Biochemist: Which surface does this 71-residue minibinder cover? Its target is a DNA-binding MarR family transcriptional regulator from Alphaproteobacteria.

Target: MLTLEEATPQDLVAACRRLYASIDRLDAKAANTVGVSRNDLRCLNMLAEEPAKPSKIAEELGLTTGSVTTLLDRLERANLAKRERDPDDRRGIIVRPTPYLFETLGPIYSGVAKEIERTAAEYSTEERKAAVKHLNDASSAYEVVTSLDDR

Starting binder: MSEEEKLRERVERTIENFEAYVAGRIQKFKDTVENNPDMSIEEIRKEFKRMVIDIEYFYKDFLEHIKKILE

Predicted starting complex, target first:
Amino acid sequence: MLTLEEATPQDLVAACRRLYASIDRLDAKAANTVGVSRNDLRCLNMLAEEPAKPSKIAEELGLTTGSVTTLLDRLERANLAKRERDPDDRRGIIVRPTPYLFETLGPIYSGVAKEIERTAAEYSTEERKAAVKHLNDASSAYEVVTSLDDR
Amino acid sequence: MSEEEKLRERVERTIENFEAYVAGRIQKFKDTVENNPDMSIEEIRKEFKRMVIDIEYFYKDFLEHIKKILE
């Protein structure tokens, strides 16, 4: 257990690794409970945040166009997602989440949200600000490294 | 648990899910703007319009979902 008075930058790196491992375990359980593949779950979590074009889904998941089509067919049959005409691109398709997606995944992920909020309520305002800043900075670090070869 | 309590819980959960979606979609817009300080006014307006459209589509589906629950 780390004390805030003696935490080092390396302790933050270690904490990020532990957080990722915990997220990964939860996602595996969620996928198994819902009866979907890990790629299906990754897609559903993308859509819960923002609707997306099939090409964006293919890019983010590292899938071929054919694999994305098969994945989306499966999600539509389960009423977890739907493909609709993109209002900003009349020839394009956008994939949207359904209310059933949230009914299905919500109980799992809202439990984590409630636990995070419960413990964070005991932090000072400055401690919460620092925690948010760290998580944002860590996310940005992943994005920086991910984008280095795309120039 | 009575059927009335089951119905009430399902309706409440459905409303909570809609509220969570709207809050999350708004937060995504805020994060996009905050994380991209060089966005032009026109790019910000486009992202805001996308957020409004996304919420509008989900609201339509939410209403249909509620109608099915009440049948």

Structural biologist: Two binder helices lie across a patch of helix, strand and loop, rich in prolines and charged side chains. All structures and binding effects here are computed, not measured.

Biochemist: In binder helix 1, N17 rests on target F102. In helix 2, D61 touches target P99 and pairs with K82, near acidic E84. Is N17P+D61V predicted to be good or bad for binding?

Structural biologist: Very bad. The packing survives and binder H65 now leans on target E103, but the K82 salt bridge goes. Proline may also distort helix 1, so either mutation could be responsible.

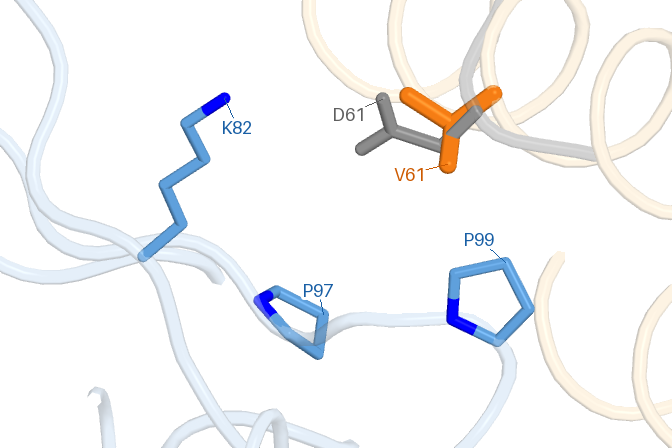
D61V, old side chain gray and new orange, with target K82, P97 and P99 in blue. Here and below, any dashes link polar atoms that lie close in one sampled model; the discussion ignores those that don't recur across predictions.

Biochemist: In helix 2, K49 has no steady partner, while H65 touches target P99 and hydrogen-bonds to E103. After K49R+H65N, is binding more or less avid?

Structural biologist: Much less, by prediction, and the binder cannot be placed reliably. Asparagine may miss the ring's packing, though K49R could contribute.

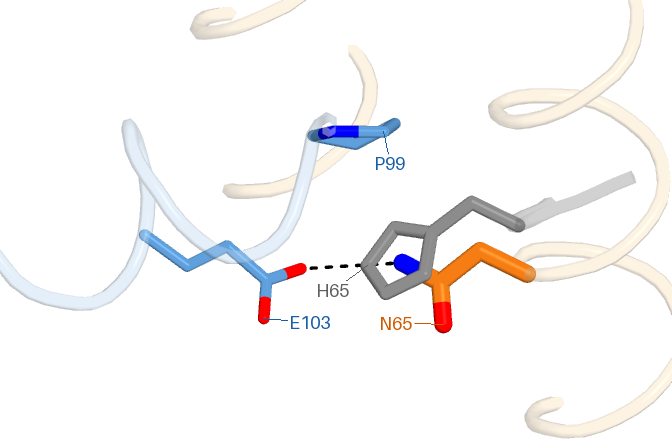
H65N beside target P99 and E103.

Biochemist: M51, also in helix 2, makes no lasting target contact. Is M51A+H65Y predicted to strengthen or weaken binding?

Structural biologist: To strengthen it, and this mutant becomes the baseline. Binder A51 stays out of contact, while Y65 keeps the hydrogen bond to target E103 and lies against P99, Y100 and E103. The larger ring plausibly helps, but the mutations aren't separated.

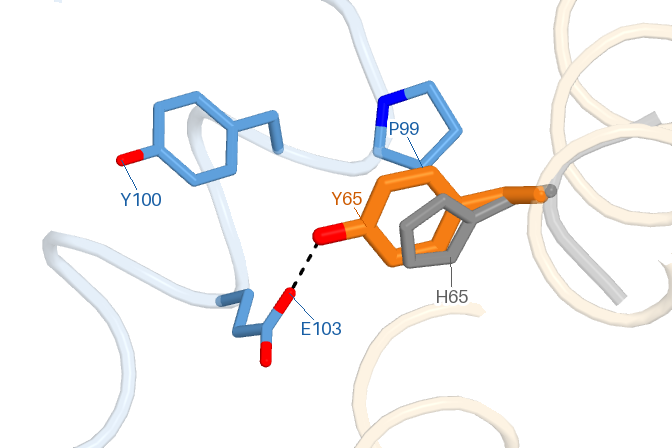
H65Y with target P99, Y100 and E103.

Biochemist: D54 in helix 2 touches target P51 and pairs with R96, and binder N17 still meets target F102. Good or bad for binding: N17K+D54L?

Structural biologist: Predicted to be very bad. K17 keeps that contact, but L54 only grazes target P87. Binder Y57 and D61 form new bonds to target R96, while K28 in helix 1 loses its bridge to target E49. Leucine's inability to balance arginine's charge may matter.

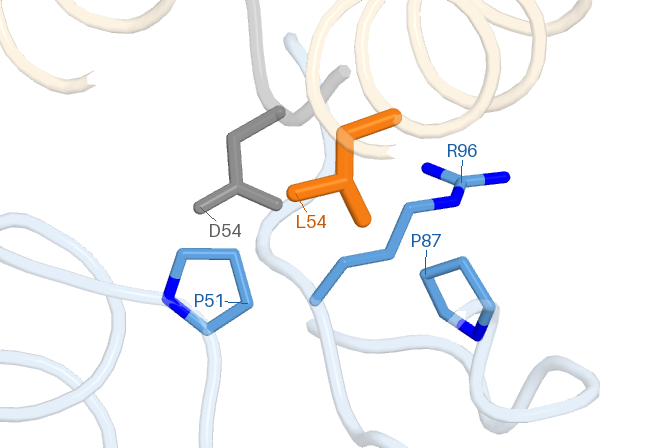
D54L among target P51, P87 and R96.

Biochemist: R25 in helix 1 pairs with target E50, and F58 in helix 2 covers target P97, T98, P99 and F102. Does R25N+F58I bind more or less avidly?

Structural biologist: Far less, the prediction suggests, with no dependable arrangement. Losing the charge, the broad ring or both could explain it.

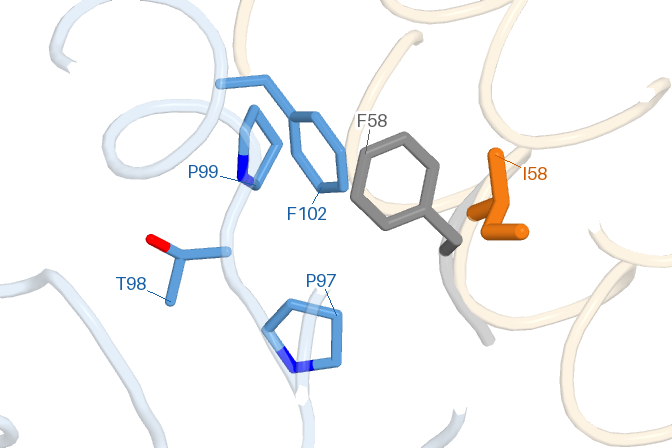
F58I overlaid on the baseline pose, with target P97, T98, P99 and F102.

Biochemist: Binder F62 just brushes target P99. Should F58I+F62W strengthen or weaken binding?

Structural biologist: It is predicted to weaken it greatly. I58 retains target T98 and P99 but loses P97 and F102, and W62 still only skims P99. A larger ring nearby apparently cannot replace binder F58.

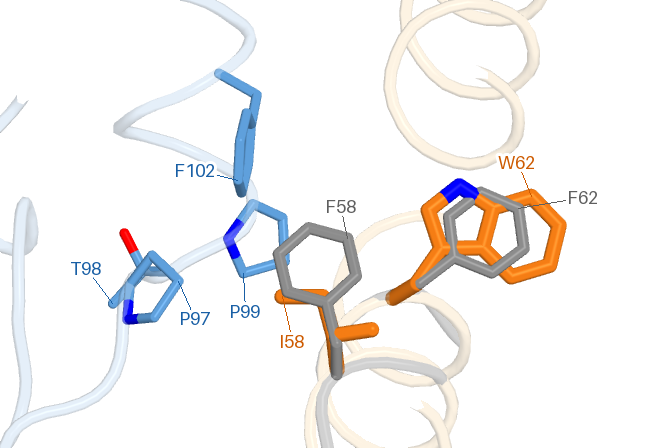
F58I+F62W facing target P97, T98, P99 and F102.

Biochemist: Binder Y65 spans target P99, Y100 and E103. Is Y65R good or bad for binding?

Structural biologist: Very bad in the prediction, which finds no convincing complex. Arginine could complement the glutamate, but that seems no substitute for a ring.

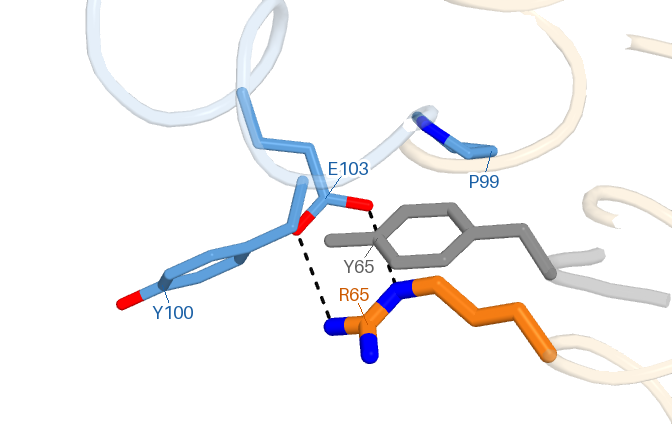
Y65R near target P99, Y100 and E103.

Biochemist: D61I+Y65V replaces that tyrosine and the aspartate contacting target K82 and P99. More avid or less?

Structural biologist: Much less, as computed, with the placement uncertain. Neither replacement can make the old polar bonds, and both are beta-branched, which may suit the helix poorly.

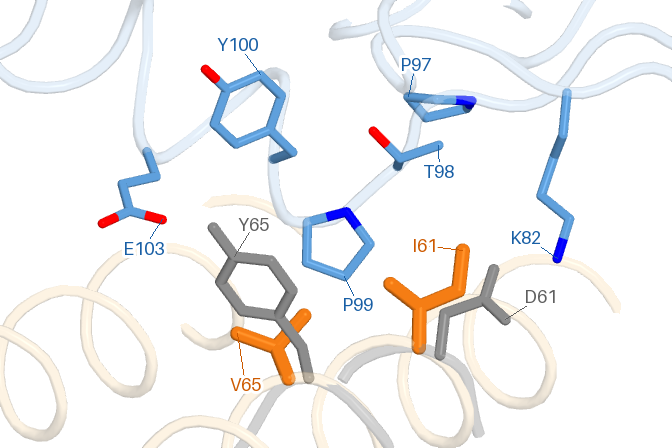
D61I+Y65V overlaid on the baseline pose, with target K82, P99, Y100 and E103.

Biochemist: Y21 in helix 1 sits against target F102. Is Y21V predicted to strengthen or weaken binding?

Structural biologist: To weaken it sharply, leaving no trustworthy pose. This mutation stands alone, and valine is probably too short to replace the contact between aromatic rings.

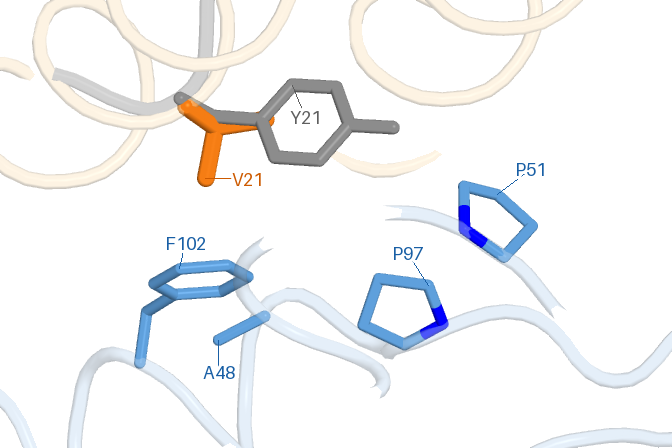
Y21V overlaid on the baseline pose, with target A48, P51, P97 and F102.

Biochemist: Binder K28 touches target E49 and E50, bridging to E49, while binder F58 covers the patch around target P99. Good or bad: K28L+F58E?

Structural biologist: Very bad for predicted binding, with no settled geometry. Removing a positive charge beside acids and putting a carboxylate against a largely nonpolar patch could both hurt.

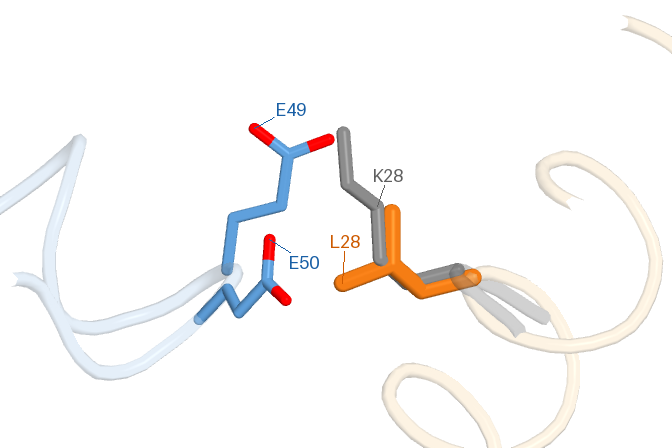
K28L overlaid on the baseline pose, with target E49 and E50.

Biochemist: D54V alone changes the partner of target P51 and R96. Does it bind more or less avidly?

Structural biologist: Far less, as modelled. V54 hardly reaches P51, and binder R25 and K28 lose their salt bridges. Binder D61 picks up target R96, apparently without making up for the missing aspartate.

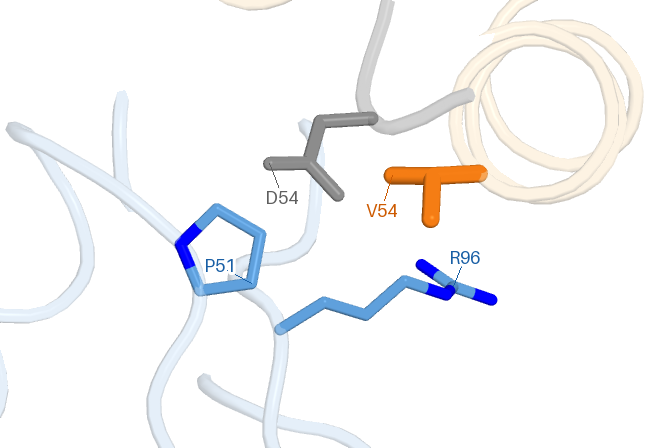
D54V beside target P51 and R96.

Biochemist: Would Y65E, replacing the ring on target P99, Y100 and E103, strengthen or weaken binding?

Structural biologist: Predicted binding is much weaker. E65 keeps only P99, and R10 in helix 1 stops packing against target E103. Lost surface and repulsion between glutamates are likely reasons.

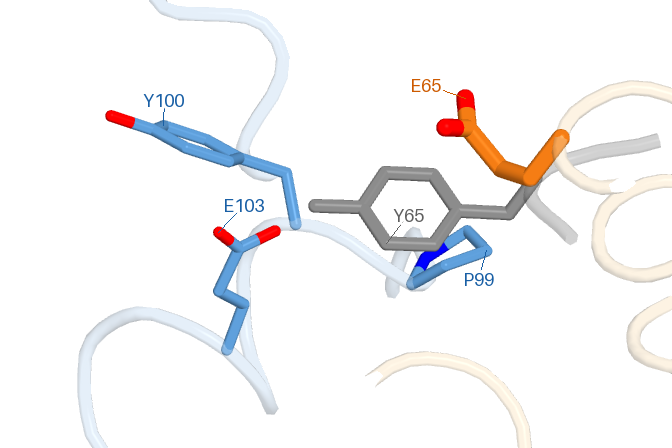
Y65E with target P99, Y100 and E103.

Biochemist: Binder N17 meets target F102, and binder D54 meets target P51 and R96. Good or bad for binding: N17T+D54E?

Structural biologist: Very bad, by prediction, and no clear binding mode emerges. The charge is retained, so aspartate's shorter reach may matter, though threonine could also be at fault.

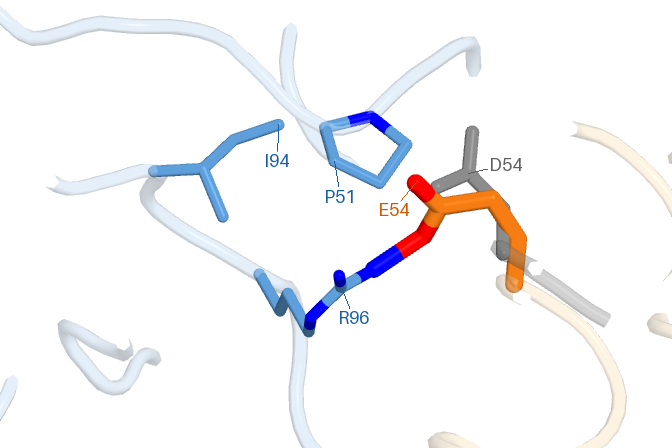
D54E among target P51, I94 and R96.

Biochemist: In helix 2, E47 has no steady partner and Y57 lies on target E84 and R96. After E47H+Y57V, is binding more or less avid?

Structural biologist: More avid, the prediction says, and both mutations join the baseline. H47 makes no regular contact and V57 keeps only target R96, so the contacts don't explain the gain. Shedding a negative charge near an acidic surface might help.

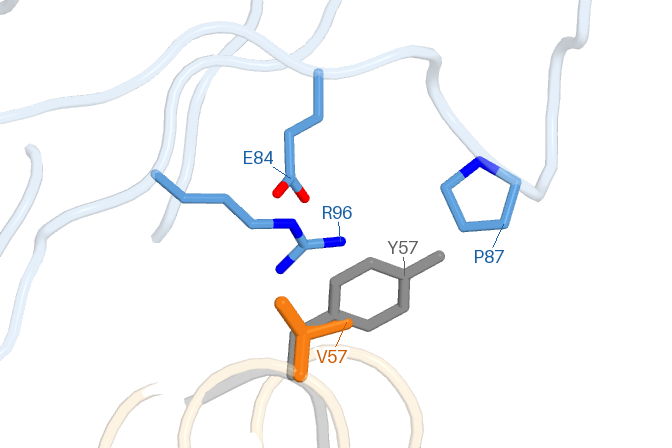
Y57V with target E84, P87 and R96.

Biochemist: T14 in helix 1 has no consistent target contact. Is T14N predicted to strengthen or weaken binding?

Structural biologist: To strengthen it, so it is carried forward. N14 hydrogen-bonds to target E103, probably because its amide reaches farther than threonine's hydroxyl.

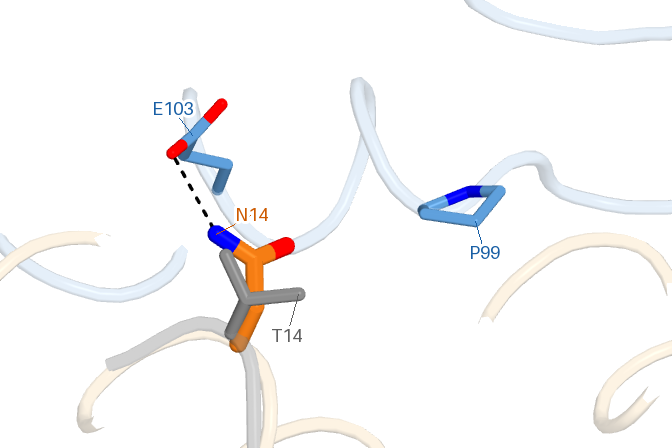
T14N near target P99 and E103.

Biochemist: R13 in helix 1 pairs with target E103. R50 in helix 2 bridges target D86 and D88, close to the like-charged R96. Good or bad: R13T+R50L?

Structural biologist: Neither; predicted binding is about the same, and the baseline stays. T13 loses contact, L50 rests on target D88, and binder K46 replaces K49 in bridging to that aspartate. These arginine bridges seem dispensable, perhaps offset by less repulsion.

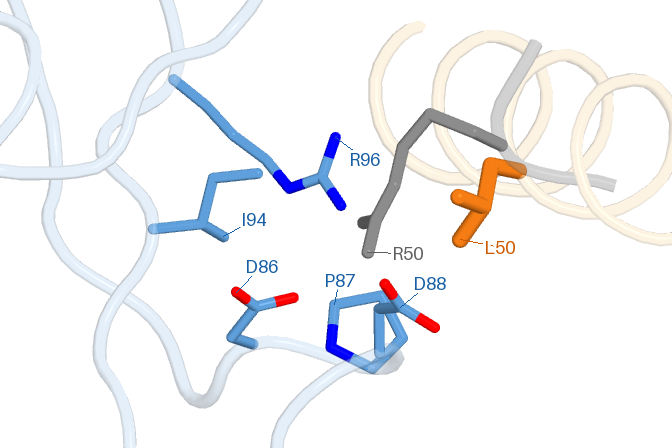
R50L beside target D86, P87, D88 and R96.

Biochemist: Binder R10 and N14 both engage target E103, through a salt bridge and a hydrogen bond respectively. Does R10P+N14R bind more or less avidly?

Structural biologist: Much less, as computed. R14 gains a bridge to E103, but P10 has no steady contact and binder K49 loses target D88. Proline may disrupt helix 1 enough to outweigh the new pairing.

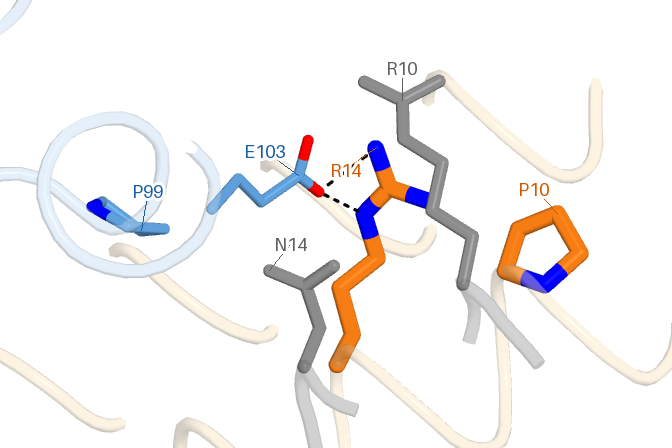
R10P+N14R with target P99 and E103.

Biochemist: Binder R50 pairs with target D86 and D88, and binder V57 touches target R96. Should R50F+V57W strengthen or weaken binding?

Structural biologist: Neither; predicted binding holds roughly level, and the baseline is unchanged. F50 meets target P51, P87 and I94, while W57 covers target E84, P87, I94 and R96. The added packing may just offset the salt bridges lost from binder R50 and R25.

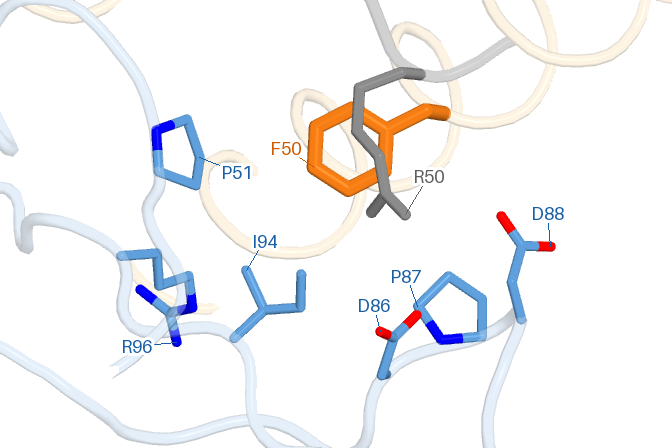
R50F among target P51, D86, P87, D88 and I94.

Biochemist: Binder R10 bridges to target E103, and binder F58 now covers target T98, P99 and F102. Good or bad for binding: R10L+F58Y?

Structural biologist: Predicted to be very bad. L10 touches E103 without a charge pair, Y58 loses T98, and binder R25 and K49 lose salt bridges. The added hydroxyl may fit poorly, but its effect can't be separated from losing the arginine.

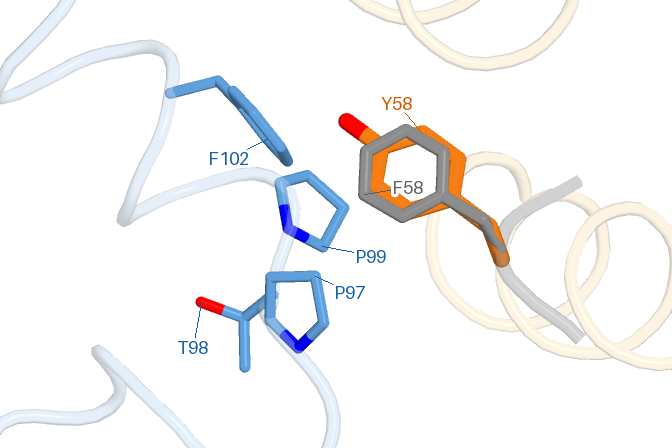
F58Y facing target P97, T98, P99 and F102.

Biochemist: Which design comes out best overall?

Structural biologist: The one carrying T14N+E47H+M51A+Y57V+H65Y. Its interface is confidently modelled, and its predicted binding is far better than the starting binder's.

Final binder: MSEEEKLRERVERNIENFEAYVAGRIQKFKDTVENNPDMSIEEIRKHFKRAVIDIEVFYKDFLEYIKKILE

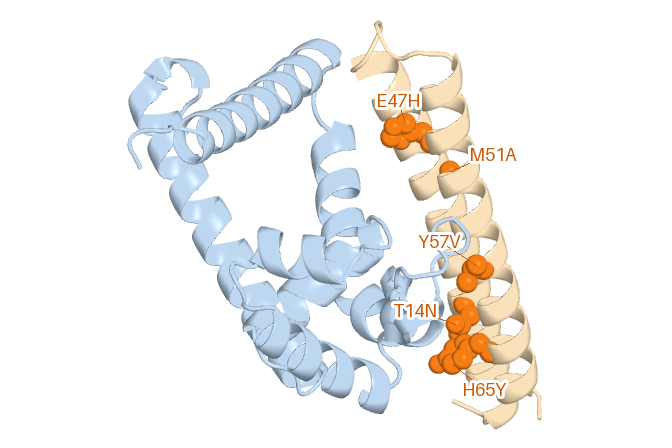
The final complex, target pale blue and binder pale orange, with side chains that differ from the start as orange spheres.

Biochemist: So what does this target want from a binder?

Structural biologist: The predictions favor aromatic rings around target P99 and F102, supplied by binder Y21, F58 and Y65. Single mutations support both tyrosines, whereas F58 only changes alongside other residues. They also favor aspartate at binder position 54 facing target R96, probably another at 61 facing target K82, and a hydrogen-bonding asparagine at 14 for target E103. Positive charges at binder positions 10, 25 and 28 complement target E103 and E50, though their individual value is uncertain.

Binder positions 13, 50 and 57 appear more tolerant. The predictions argue against prolines within helix 1, against hydrophobic replacements for binder D54, and against trading the three central rings for small or charged side chains.